Minibinder variants against a bacterial Rieske protein

The target is a Rieske (2Fe-2S) domain-containing protein from bacteria.

Target sequence: MSYLGPVSQIPVGEGRTFAVDDAQIAVFRLRDGSLRAVDAVCPHKGGPLADGLADDQVVVCPLHGATFDLCTGTQAGGGDPVRSYDVAEVDGQIRITL

Starting binder sequence: QTILEFYNEIRKLMEPPNKEGKYEPYQGPPAAESKEDQVEILTNFAKTFLLRYEIFKKIDPEVAKIYLSVHNLIQKELKKLLQ

All outcomes are computed from the interfaces of predicted structures; nothing is measured.

Y26W, in a loop of the starting binder, is predicted to impair binding. Binder Tyr26 rests against target Ala40, Val41 and Pro48 and hydrogen bonds to the backbone of Gly46 and Gly47. The variant cannot be placed reliably on the target, so the tryptophan's contacts are uncertain. The starting design remains the parent, the design on which the next edit is made.

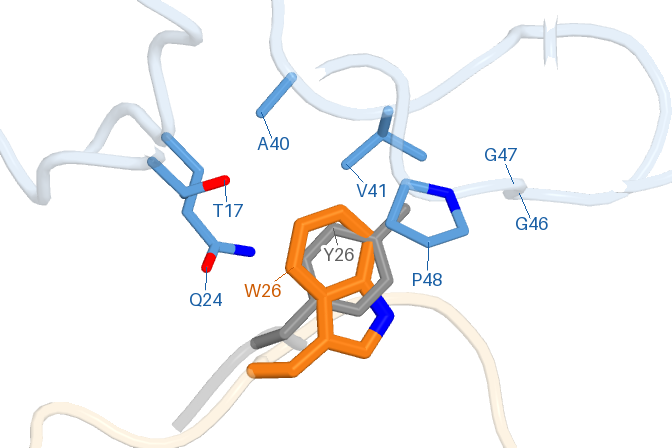
Y26W with target Thr17, Gln24, Ala40, Val41, Gly46, Gly47 and Pro48, showing the old side chain in gray, the new in orange and target residues in blue. Here and below, any dashes link polar atoms that lie close in one sampled model; a bond that most other predictions lack is treated as absent in the text.

R52K, in helix 2, is predicted to improve binding greatly. Binder Arg52 forms salt bridges with target Glu14 and Asp51 and hydrogen bonds to the backbone of Ala50, Asp51 and Gly52. Lysine gives up the Asp51 bridge and the Ala50 bond but keeps the rest. Its compact charged tip may fit this acidic site better than arginine's broad one. This variant becomes the parent.

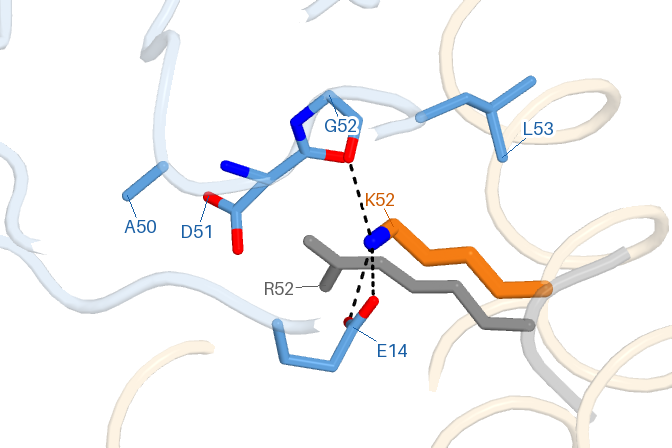
R52K with target Glu14, Ala50, Asp51, Gly52 and Leu53.

Y67R, in helix 3, is expected to help. Binder Tyr67 touches and hydrogen bonds to target Glu14, whereas arginine forms a salt bridge with it. The charge pairing appears to outweigh losses elsewhere, which include some loop contacts with target Gln24 and the bond from binder Lys52 to the target Asp51 backbone. The edit is carried forward.

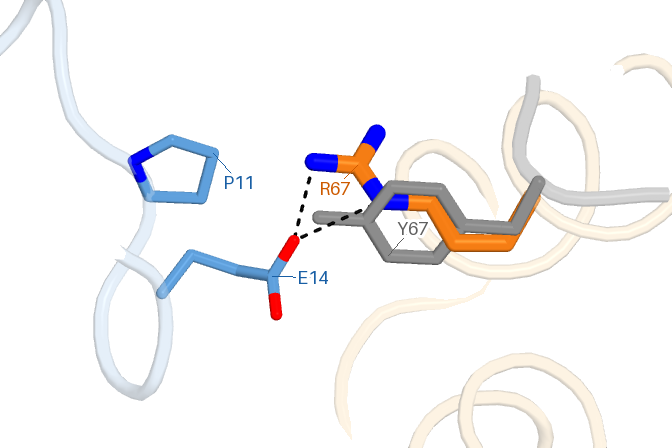
Y67R beside target Pro11 and Glu14.

A31E, in the binder loop, is predicted to be tolerated, with little change. Neither alanine nor glutamate makes a lasting contact with the target, so the added charge seems to have no partner. The parent keeps Ala31.

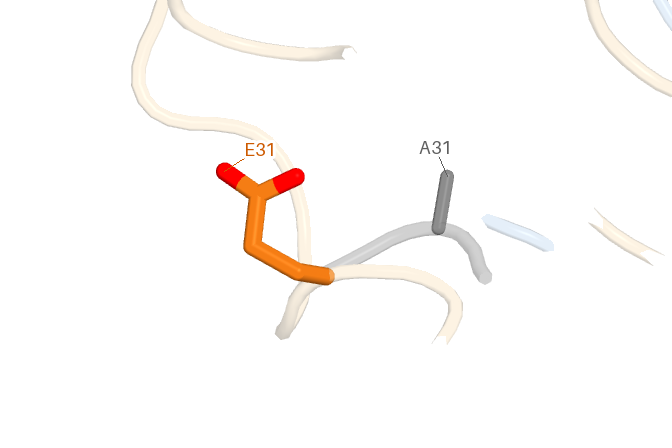
A31E, with the old binder overlaid on the new pose and no target residue near enough to draw.

P30I, in the same loop, is a predicted gain. Binder Pro30 has no consistent target contact, but isoleucine lies against target Leu63 and makes a main-chain hydrogen bond with the Lys45 backbone. Binder Ala31 also bonds to that backbone, and Pro25 and Gln27 recover their contacts with target Gln24. Removing the proline ring frees a backbone NH and may let the loop settle closer. Ile30 joins Lys52 and Arg67 in the parent.

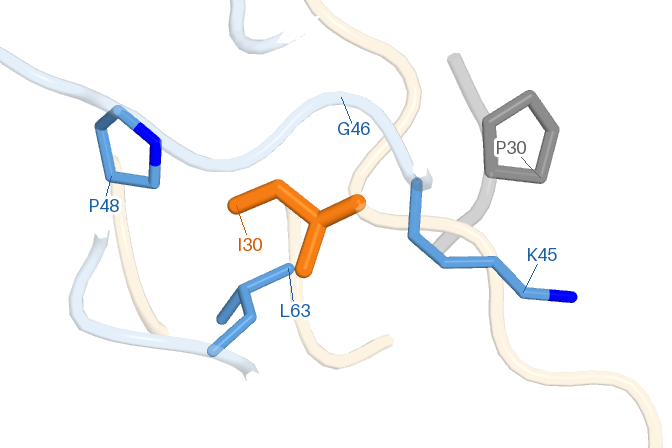
P30I with target Lys45, Gly46, Pro48 and Leu63, the old binder overlaid on the new pose.

K52L is predicted to be severely damaging. On helix 2, lysine pairs with target Glu14, touches Asp51 and bonds to the Gly52 backbone, while leucine only meets Leu53. A nonpolar side chain can replace neither the salt bridge nor the hydrogen bond, which probably explains the loss. Lys52 stays.

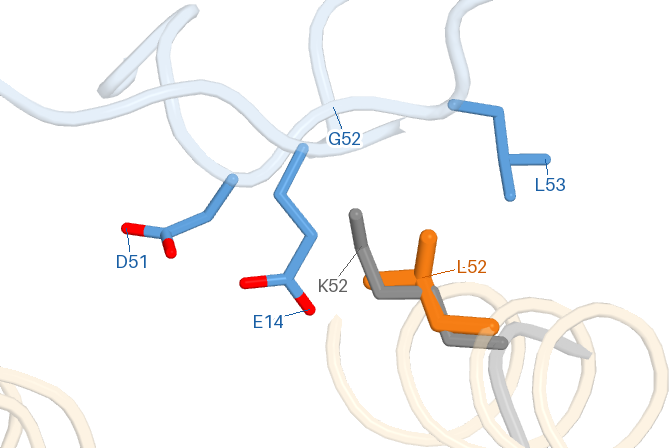
K52L with target Glu14, Asp51, Gly52 and Leu53.

K52H is expected to hurt. Histidine hydrogen bonds to target Glu14 and the Asp51 backbone and touches Leu53, but lysine's salt bridge is gone. A new bridge from binder Glu15 to target Arg16 does not make up the difference. Being polar but usually neutral, histidine may do part of lysine's job, which would fit a milder loss than leucine's. The parent is unchanged.

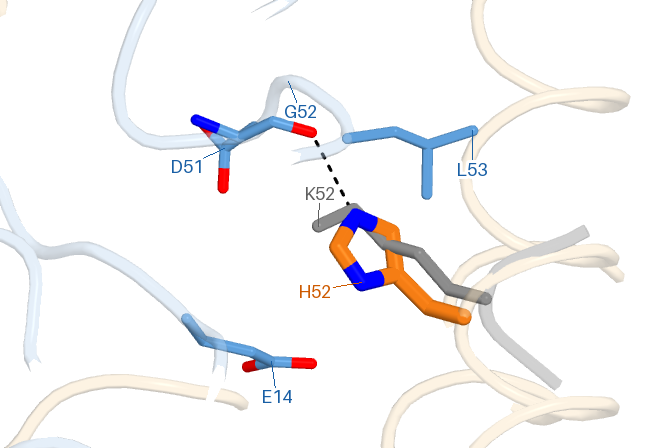
K52H with target Glu14, Asp51, Gly52 and Leu53.

Y26Q, back in the loop, gives a large predicted loss. In this parent, Tyr26 sits against target Val41, Gly46 and Pro48 and bonds to the Gly46 and Gly47 backbone. Glutamine retains only the Val41 contact and the Gly46 bond. Binder Pro25 and Ile30 also lose their bonds to target Gln24 and Lys45, and binder Pro29 leaves target Gly46, suggesting that tyrosine steadies the surrounding loop. The edit is dropped.

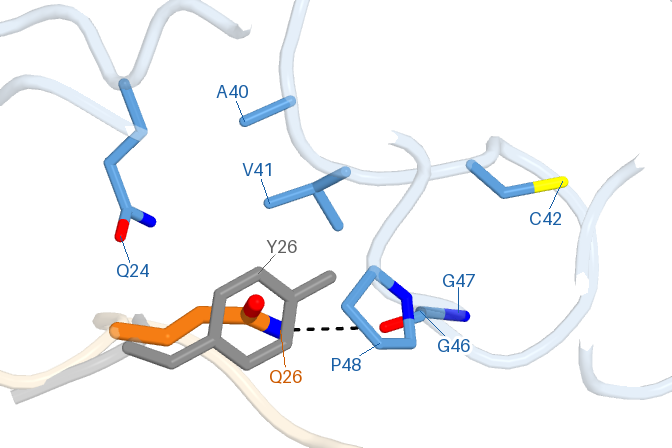
Y26Q with target Gln24, Ala40, Val41, Cys42, Gly46, Gly47 and Pro48.

P29Q leaves predicted binding about the same. This loop proline rests on target Gly46, which glutamine only grazes, and binder Ile30 loses its contacts with target Lys45 and Leu63. The contacts do not explain why these losses cost so little. The parent retains Pro29.

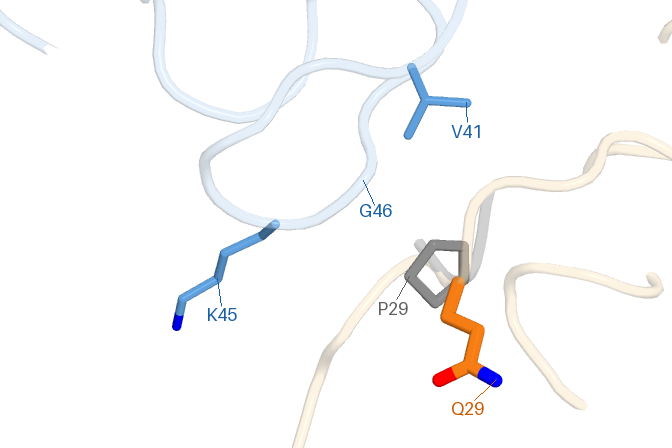
P29Q near target Val41, Lys45 and Gly46.

Y26M is predicted to impair binding. Methionine covers target Ala40, Val41 and Pro48 but lacks tyrosine's bonds to the Gly46 and Gly47 backbone. Neighboring binder residues also lose contacts with target Gln24 and Gly46. Preserved nonpolar packing may be why it costs less than glutamine. Tyr26 stays.

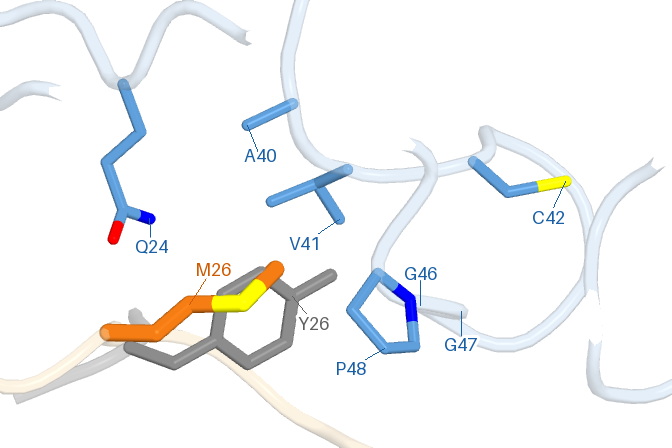
Y26M with target Gln24, Ala40, Val41, Cys42, Gly46, Gly47 and Pro48.

F56Y, in helix 2, is predicted to be neutral. Binder Phe56 lies over target Gly13 and Glu14. Tyrosine stays against Glu14 and adds hydrogen bonds to it and to the Gly13 backbone. These may only repay the cost of taking the hydroxyl out of water. The edit is not kept.

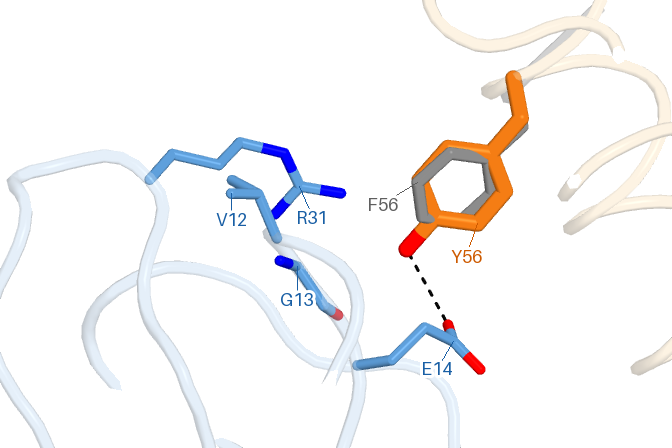
F56Y with target Val12, Gly13, Glu14 and Arg31.

F49W, also in helix 2, is predicted to be tolerated without benefit. Either ring leans on target Asp51. Binder Lys52 regains its bond to the target Asp51 backbone while binder Phe45 loses contact with target Pro48, changes that may offset each other. Phe49 remains in the parent.

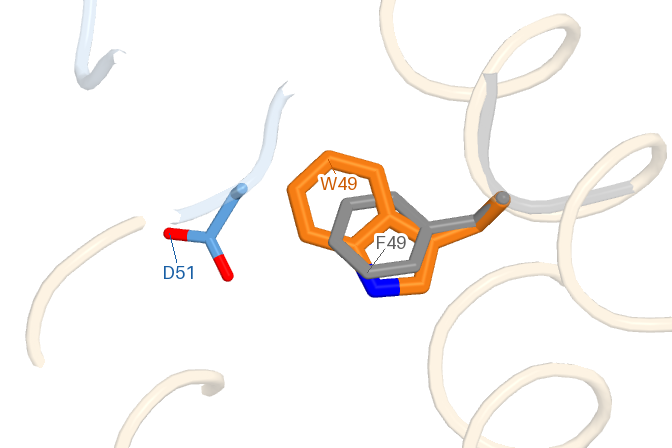
F49W beside target Asp51.

Y26L is expected to hurt badly. Leucine touches target Gln24 and Pro48, giving up tyrosine's packing with Val41 and Gly46 and its bonds to the target backbone. Binder Pro25, Pro29 and Ile30 lose contacts as well. The short, branched side chain probably cannot span the patch as tyrosine does. The parent stands.

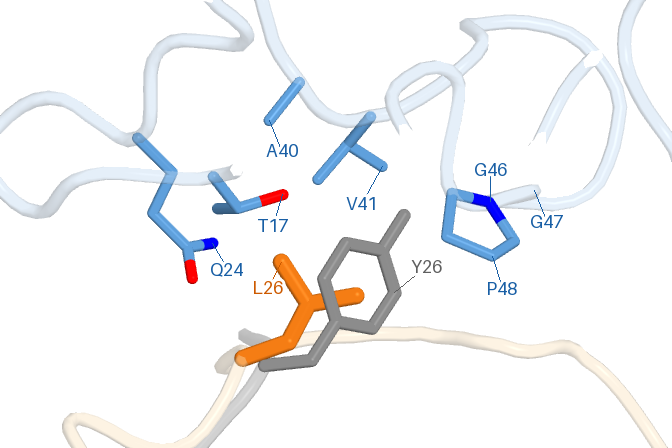
Y26L with target Thr17, Gln24, Ala40, Val41, Gly46, Gly47 and Pro48.

Q27K, in the loop, brings no clear predicted change. Both residues lie against target Gln24 and hydrogen bond to it through their own backbone, an interaction that plausibly depends little on the side chain's tip. The parent keeps Gln27.

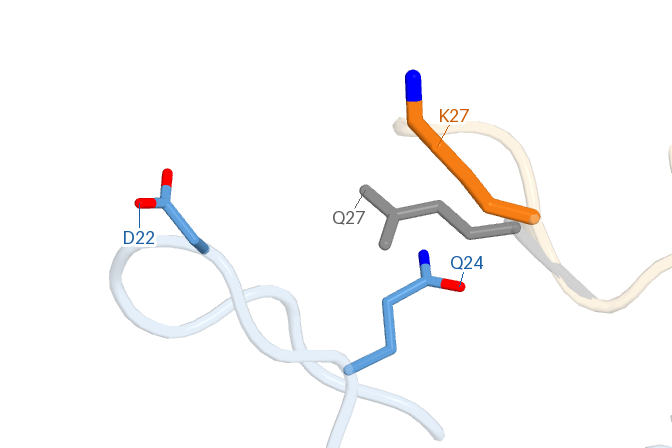
Q27K near target Asp22 and Gln24.

V63Y, in helix 3, is predicted to be damaging. Binder Val63 touches target Pro11. Tyrosine keeps that contact and reaches on to hydrogen bond with target Glu14, but binder Arg67 loses its salt bridge there, and binder Glu15 no longer meets target Arg16. The larger ring may displace a more valuable charge pair. The edit is set aside.

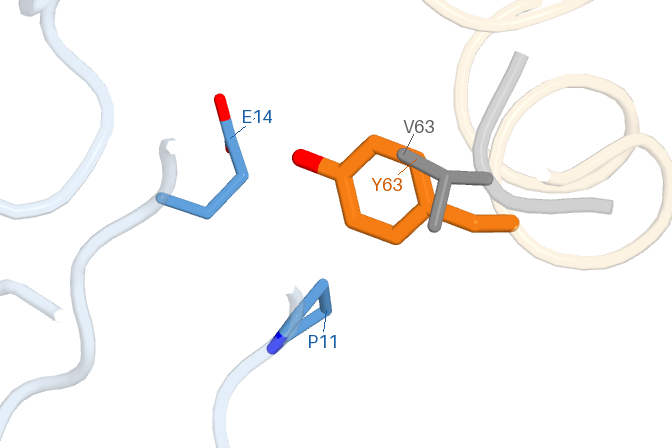
V63Y beside target Pro11 and Glu14.

I30T, in the loop, is a predicted loss. Threonine hydrogen bonds to the backbone of target Lys45 and Gly46, replacing isoleucine's main-chain bond to Lys45 and its packing with Leu63. Binder Pro29 gains contact with target Val41, but binder Ala31 lets go of target Lys45, and binder Pro25 of target Gln24. The hydroxyl may draw the loop into a less favorable arrangement. Ile30 is retained.

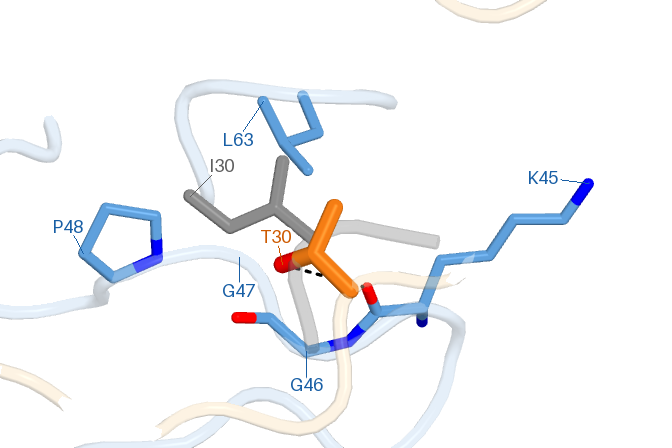
I30T with target Lys45, Gly46, Gly47, Pro48 and Leu63.

Y26W, now made on the current parent, is again predicted to impair binding. Tryptophan spreads over target Thr17, Gln24, Ala40, Val41, Gly47 and Pro48, yet makes none of tyrosine's bonds to the target backbone. Binder Pro25, Pro29 and Ile30 lose earlier contacts, although Pro29 picks up target Val41. Broader packing apparently cannot replace tyrosine's particular fit, and the edit is not kept.

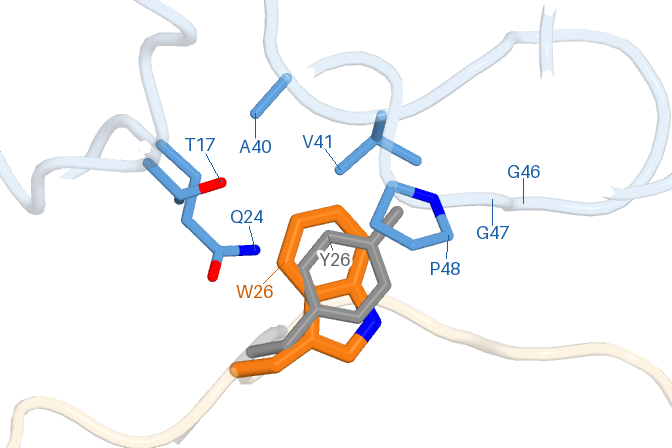
Y26W with target Thr17, Gln24, Ala40, Val41, Gly46, Gly47 and Pro48.

The best design overall is P30I/R52K/Y67R, a large predicted gain over the start, with a confidently modelled interface.

Final binder sequence: QTILEFYNEIRKLMEPPNKEGKYEPYQGPIAAESKEDQVEILTNFAKTFLLKYEIFKKIDPEVAKIRLSVHNLIQKELKKLLQ

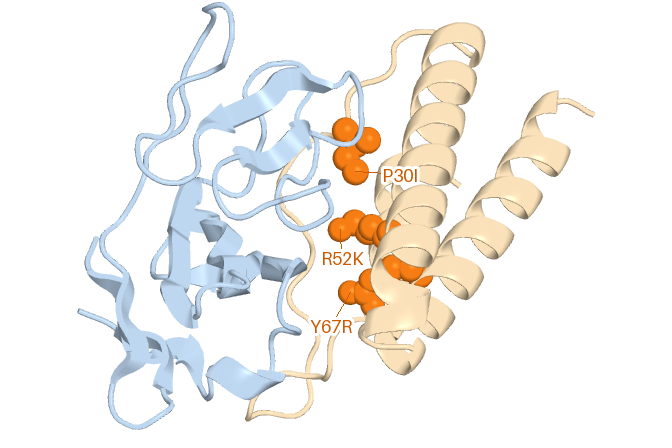
The whole final complex, with the target in pale blue, the binder in pale orange and side chains that differ from the start as orange spheres.

The predictions favor a binder that brings positive charge to target Glu14. Lysine suits binder position 52, where arginine and leucine fare much worse and histidine also falls short, while arginine is preferred to tyrosine at 67. Nearby, a small valine at 63 is favored over a tyrosine that may compete for the same glutamate.

Along the target loop from Val41 to Pro48, the predictions favor tyrosine at binder position 26, which combines ring packing with hydrogen bonds to the target backbone. Every replacement tried is expected to hurt, most of all glutamine and leucine, which fail to reach both Val41 and Pro48. At position 30, nonpolar isoleucine is preferred to proline or threonine. Binder Tyr7, Ile41, Asn44, Phe45, Thr48 and Leu51 add contacts around target Pro48, Asp51, Leu53, Pro62 and Leu63, though no variant tests them.

The edits tried at binder positions 27, 29, 31, 49 and 56 make little predicted difference. Extra bulk or extra hydrogen bonds alone bring no reliable gain, and the predictions argue against adding them at the expense of the salt bridges to target Glu14 or the fit of binder Tyr26.